Q: The target is a Fis-type helix-turn-helix protein from Nitrobacter.

Target sequence: MTGWICEEGAVRNAKASETGLIALLIGYTVAEVERDLIIETLRAYDGNRTRAAKTLAVSVRTLRNKINEYEAKGFDIPSSVHNQVC

Starting minibinder: SDAEAIDAALARILDIVGRNPPGRPYSRRQKREIRRDANIILRAGRRERRRLRAKGANMSEEDYRRLFNVLIIQQLARYQLRKVQ

The predicted pose of the binder on its target:
Amino acid sequence: MTGWICEEGAVRNAKASETGLIALLIGYTVAEVERDLIIETLRAYDGNRTRAAKTLAVSVRTLRNKINEYEAKGFDIPSSVHNQVC
Amino acid sequence: SDAEAIDAALARILDIVGRNPPGRPYSRRQKREIRRDANIILRAGRRERRRLRAKGANMSEEDYRRLFNVLIIQQLARYQLRKVQ
């Protein structure tokens, strides 16, 4: 169930749209898709790891380990706005 | 609106992808259309995300859902661009 597809202003034929969207992932590795999903989830929450982990249904520790791995590989990981002092 | 532009461009990409038999390379015209529509998604998505983020602390749960949807659709668009590069 991907309610975000229906939320684009038209609810009709959501089932067909959902099937079509998954096809856009074909040709990419599971590791690539996992990485990009994690990064985009963090971006949605402005780097808030607790909210991102809850949305991804993983522990904060698991998410932190993934983030460290991606940073070591040179990926740009959204920083938490919560860490701002000002 | 940027939301309408994203929806239309995504629908056009999905139509091209869904009509293309497995293993068949895209035509020059199909590649051009996918590139055009993917870039529409990226540009309009950037504007929509900026608009949502301008709400700051006033972002509702629905606003976060919209932001997530736009981010995911933009990533799918980037995947299509890589396929036709």

A: Every structure and effect described here comes from a prediction model, with no binding measurements behind it.

Q: What happens when the binder's Glu61 is changed to Leu?

A: Predicted affinity decreases sharply. Glu61, in the binder's third helix, forms a salt bridge with the target's Arg51. Leucine has no charge to offer that arginine, which may contribute, though the model cannot place this mutant reliably enough to show its contacts.

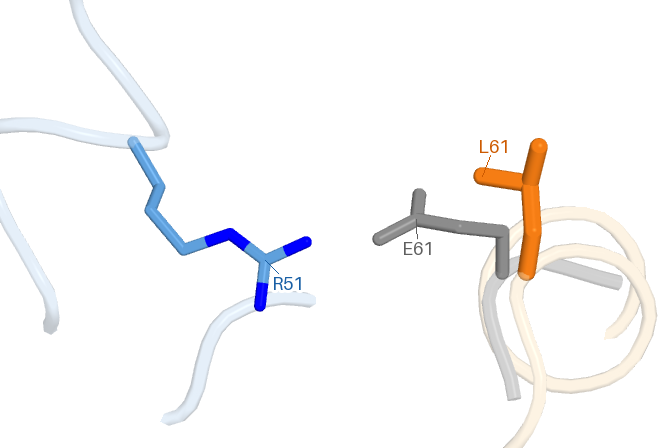
Glu61 to Leu, overlaid on the baseline pose near target Arg51, with the old side chain gray, the new one orange and target residues blue. In every panel, a dashed line is a polar contact in that particular model; the text counts only contacts that most of the models share.

Q: What about Gln75 to Lys, further along that helix?

A: This edit is predicted to diminish binding. Gln75 rests against the target's Asp36, so a positive charge might seem a natural partner. But no dependable pose emerges for lysine, and the starting design remains the baseline.

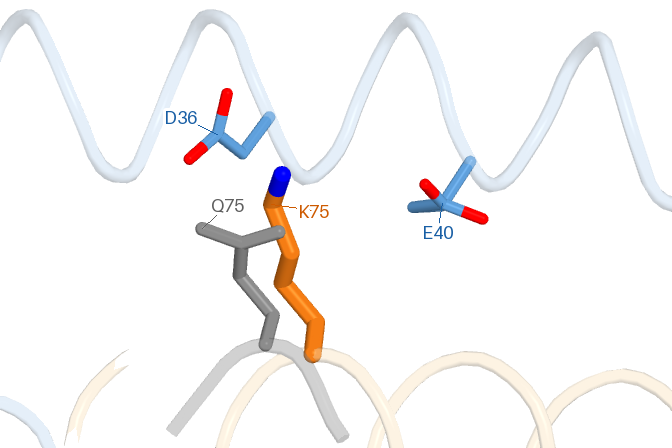
Gln75 to Lys, with target Asp36 and Glu40.

Q: And Asp7 to Glu, in the binder's first helix?

A: Predicted affinity increases. Asp7 has no consistent contact with the target. Glu7 lies against Gly3 and Cys6 in the target's N-terminal loop and hydrogen bonds to the backbone of Trp4, Ile5 and Cys6. The extra methylene probably brings the carboxylate within reach of those backbone NH groups.

The pose also shifts, bringing the binder's Ala3, Ile6 and Glu48 against target Ile5. Binder Glu61 loses its salt bridge, so that pairing is evidently not essential, and binder Phe68 leaves target Ala44. This mutant becomes the baseline.

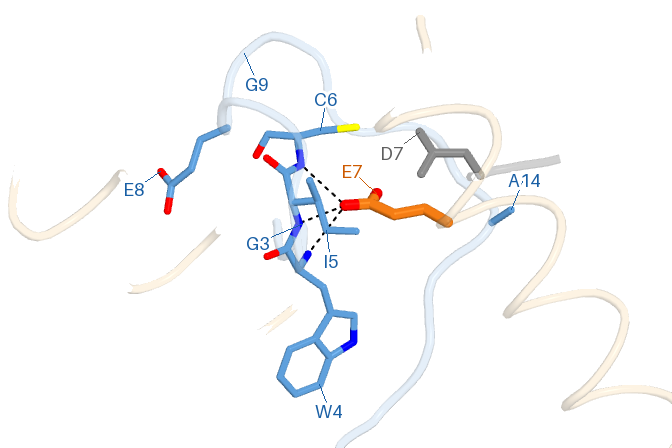
Asp7 to Glu, with target residues including Gly3, Trp4, Ile5 and Cys6.

Q: With Glu7 in place, how does Gln75 to Tyr fare?

A: By the model, it is far less likely to bind. Glutamine's contact with target Asp36 gives way to an uncertain pose. An aromatic ring may be too bulky for this spot on the target's helix.

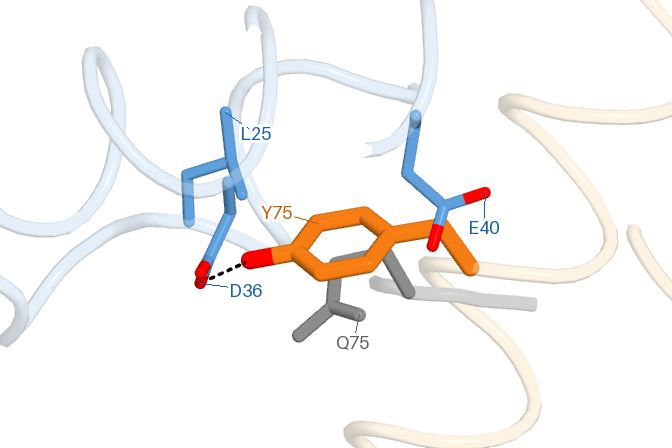
Gln75 to Tyr, with target Leu25, Asp36 and Glu40.

Q: What does Gln75 to Lys do on this baseline?

A: It is predicted to be very damaging. Once more, glutamine sits against target Asp36 while the lysine mutant has no trustworthy placement. Putting a positive charge beside an acidic residue does not guarantee a useful pairing.

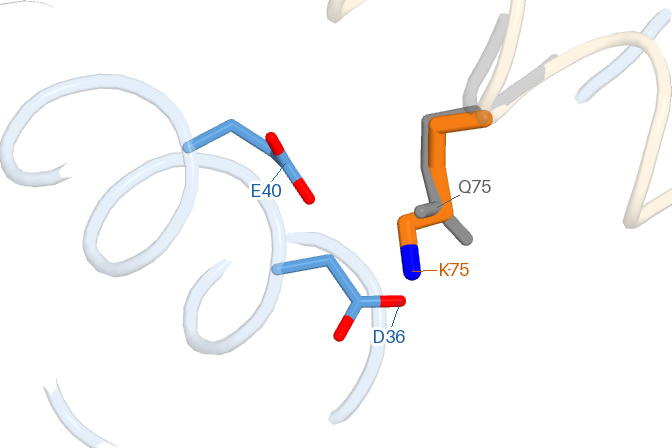
Gln75 to Lys in the Glu7 design, with target Asp36 and Glu40.

Q: How about Arg66 to Gln, in the binder's third helix?

A: Predicted affinity decreases. In the baseline, Arg66 hydrogen bonds to the backbone of target Ile5, lies against Ile5 and the target's own Glu7, and forms a salt bridge with that glutamate. The shorter, neutral glutamine only grazes target Thr2 and Trp4.

Binder Pro22 gains contact with target Ile26, but binder Ala3 and Ile6 leave target Ile5, and binder Glu7 loses its hydrogen bond to target Trp4. Arginine seems to help hold the loop where the first helix can meet it.

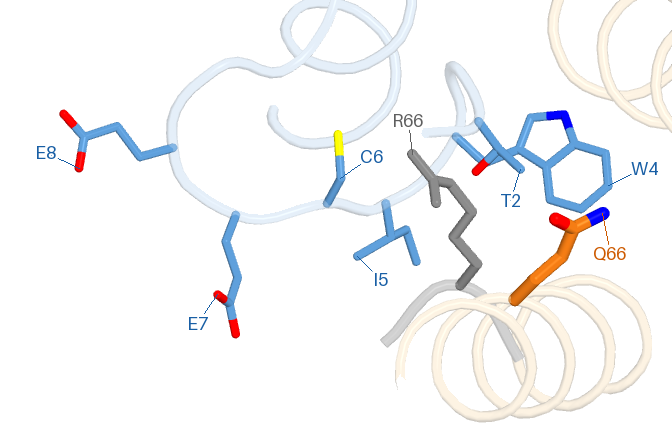
Arg66 to Gln, with target residues including Thr2, Trp4, Ile5 and Glu7.

Q: What comes of Arg82 to Lys, near the binder's C-terminus?

A: The edit is predicted to be tolerated, with essentially no change. Arg82 leans on target Tyr28 and forms a salt bridge with target Glu32. Lysine keeps the charge but only brushes both, suggesting that close contact here adds little. The baseline keeps arginine.

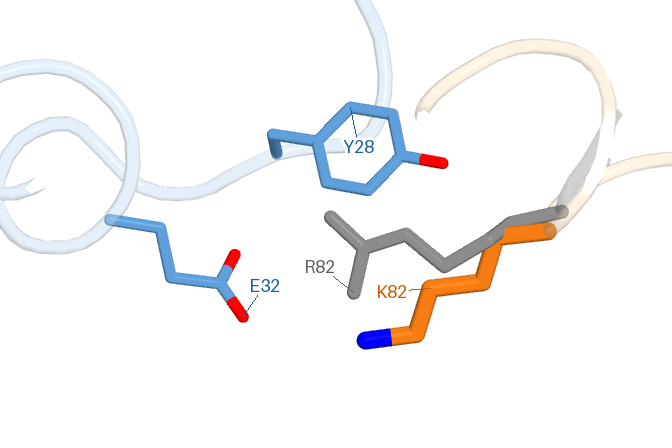
Arg82 to Lys, with target Tyr28 and Glu32.

Q: Suppose the binder's Glu7 is changed to Leu?

A: The model predicts a steep fall in affinity. Glu7 hydrogen bonds to the target backbone from Trp4 to Cys6, which a hydrocarbon side chain cannot do. The mutant has no reliable pose, consistent with the loop needing a polar partner here.

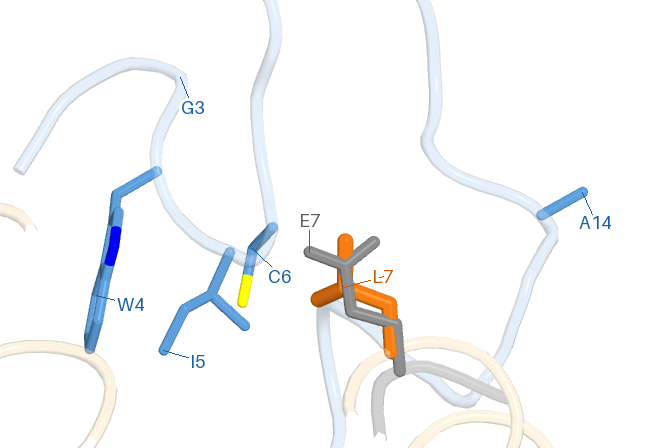
Glu7 to Leu, with target residues including Gly3, Trp4, Ile5 and Cys6.

Q: What is the effect of Leu71 to Asp?

A: It is predicted to diminish binding severely. Leu71, midway along the binder's third helix, nestles against target Glu40, Arg43 and Ala44. The aspartate mutant's position is unresolved. Although Arg43 might attract an acid, the likely costs are lost nonpolar packing and a partly buried negative charge beside Glu40.

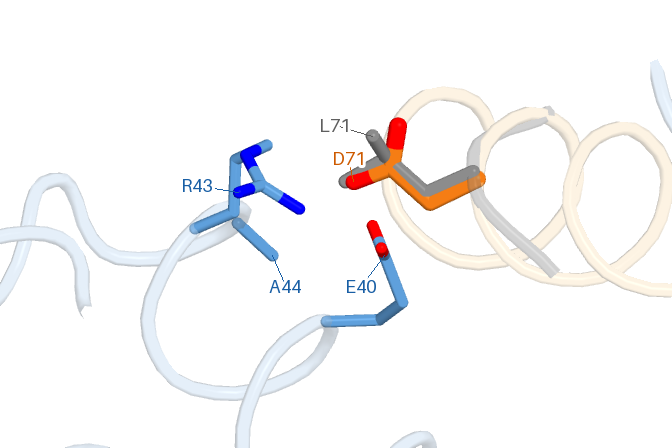
Leu71 to Asp, overlaid on the baseline pose with target Glu40, Arg43 and Ala44.

Q: And Leu14 to Arg, in the binder's first helix?

A: This mutant is less likely to bind, by the model. Leu14 sits against target Ala16, Leu21 and Leu24. Arginine keeps Leu21, meets Gly20 and hydrogen bonds to the backbone of Ser17, but gives up Ala16 and Leu24.

The salt bridge from binder Glu61 to target Arg51 returns, while the first helix loses packing on target Ile5 and its hydrogen bond to Trp4. A nonpolar side chain appears to suit this leucine-rich patch better.

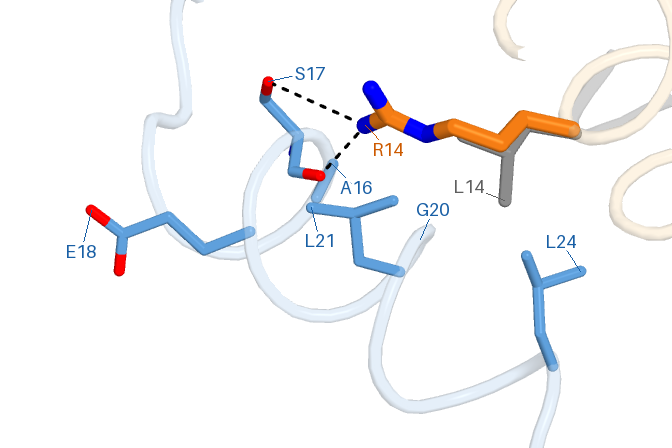
Leu14 to Arg, with target residues including Ala16, Ser17, Gly20, Leu21 and Leu24.

Q: What happens with Arg66 to Ile?

A: Predicted affinity decreases greatly. Arginine's hydrogen bond to target Ile5 and salt bridge with target Glu7 disappear, and isoleucine only skims target Val11 and Arg12. The pose shifts, letting binder Phe68 touch target Ala44 and binder Gln75 hydrogen bond to target Asp36, but the first helix again loses contacts with Ile5 and Trp4. As with glutamine, the missing reach and charge may be the cause.

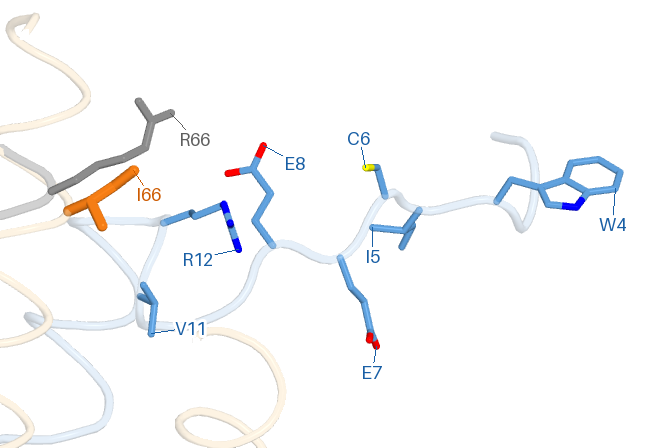
Arg66 to Ile, with target residues including Ile5, Glu7, Val11 and Arg12.

Q: How does Ile72 to Arg turn out, in the binder's third helix?

A: It is predicted to be highly damaging. Ile72 makes only faint contact with target Leu37 and Glu40, and the mutant cannot be placed with confidence. Those contacts do not explain so large an effect, though there may be little room for a long, charged side chain.

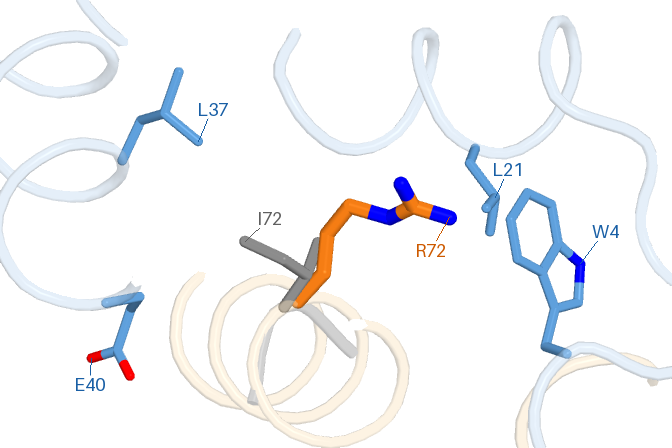
Ile72 to Arg, overlaid on the baseline pose with target Trp4, Leu21, Leu37 and Glu40.

Q: What about the binder's Glu7 to Thr?

A: The model makes binding much less likely. Glutamate's bonds to the backbone of target Trp4, Ile5 and Cys6 are replaced by an ill-defined pose. Threonine can hydrogen bond, but it is short and neutral. Taken with aspartate and leucine, this suggests the site needs both length and a carboxylate.

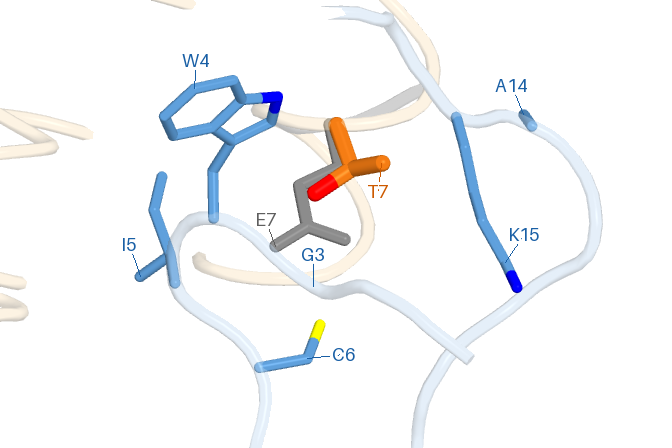
Glu7 to Thr, overlaid on the baseline pose with target residues including Gly3, Trp4, Ile5 and Cys6.

Q: And Tyr79 to Gln, late in the binder's third helix?

A: There is a large decrease in predicted affinity. Tyr79 fits against target Leu25, Tyr28 and Asp36, with a hydrogen bond to Asp36 and a backbone hydrogen bond to Tyr28. The mutant has no dependable pose. Glutamine is polar too, but probably cannot replace the ring's broad packing surface.

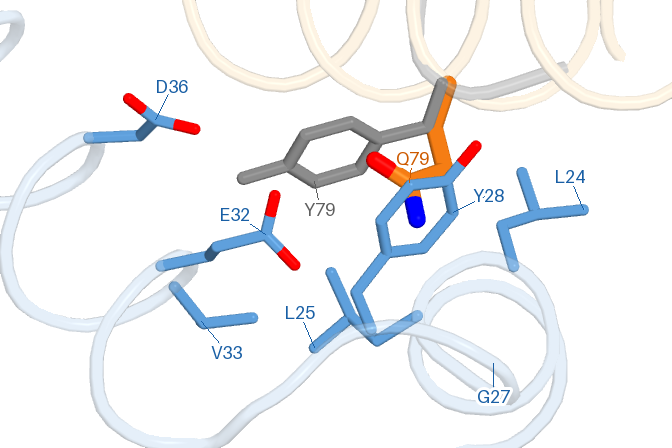
Tyr79 to Gln, overlaid on the baseline pose with target residues including Leu25, Tyr28 and Asp36.

Q: What does Gln75 to Arg do?

A: It is predicted to diminish binding substantially. Arginine keeps glutamine's contact with target Asp36 and adds a salt bridge to target Glu40, but brings its charge close to target Arg43. The first helix also loses contacts with target Ile5 and Trp4. Repulsion cannot explain tyrosine's result, so the shared problem may be that lysine, tyrosine and arginine are all larger than glutamine.

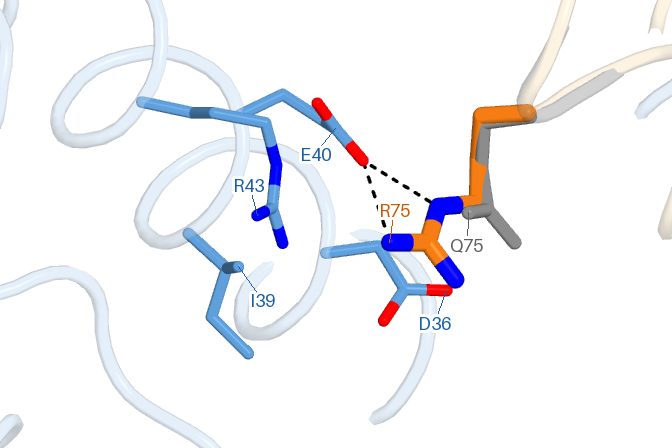
Gln75 to Arg, with target Asp36, Ile39, Glu40 and Arg43.

Q: How does Phe68 to His fare, in the binder's third helix?

A: It is predicted to boost binding strongly. Phe68 only rests against target Thr41. Histidine keeps that contact, adds a hydrogen bond to Thr41 and also meets target Ala44. A smaller, polar ring likely suits this site because it can both pack and pair with the threonine.

Binder Glu61 regains its salt bridge with target Arg51, and binder Tyr64 now lies against that arginine, while binder Arg66 stops packing against target Glu7. This mutant becomes the baseline.

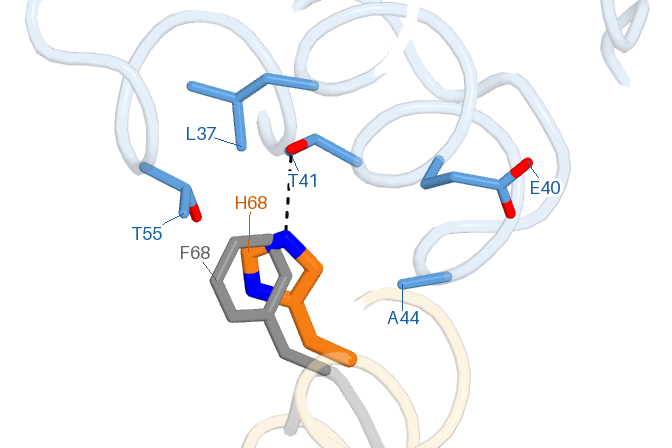
Phe68 to His, with target Leu37, Glu40, Thr41, Ala44 and Thr55.

Q: Which design comes out best overall?

A: The one carrying Asp7 to Glu and Phe68 to His. Its modelled interface is confident, and it is predicted to bind far better than the start.

Final minibinder: SDAEAIEAALARILDIVGRNPPGRPYSRRQKREIRRDANIILRAGRRERRRLRAKGANMSEEDYRRLHNVLIIQQLARYQLRKVQ

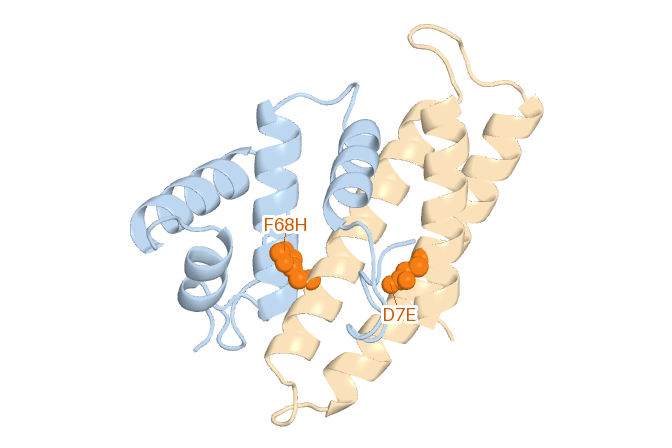
The final complex, with the target pale blue, the binder pale orange and the changed side chains as orange spheres.

Q: What does this target want from a binder?

A: At the target's N-terminal loop, the predictions favor glutamate at binder position 7 to hydrogen bond with the backbone, and arginine at 66 to hold Ile5. Along the target's helix from Asp36 to Ala44, they favor histidine at 68 for Thr41, nonpolar leucine at 71 and modestly sized glutamine at 75. Tyrosine at 79 combines packing with hydrogen bonding around target Tyr28 and Asp36.

Binder Leu14 covers the target's Leu21 and Leu24 patch, alongside Leu10, Val17 and Leu76, which are untested. Glu61, facing target Arg51, and the lightly contacting Ile72 are both worth keeping, while position 82 accepts arginine or lysine.

The predictions argue against charges at the nonpolar positions 14, 71 and 72, larger side chains at 75, and shorter or uncharged ones at 7 and 66. They also argue against gaining a salt bridge at the expense of contacts with the target's N-terminal loop.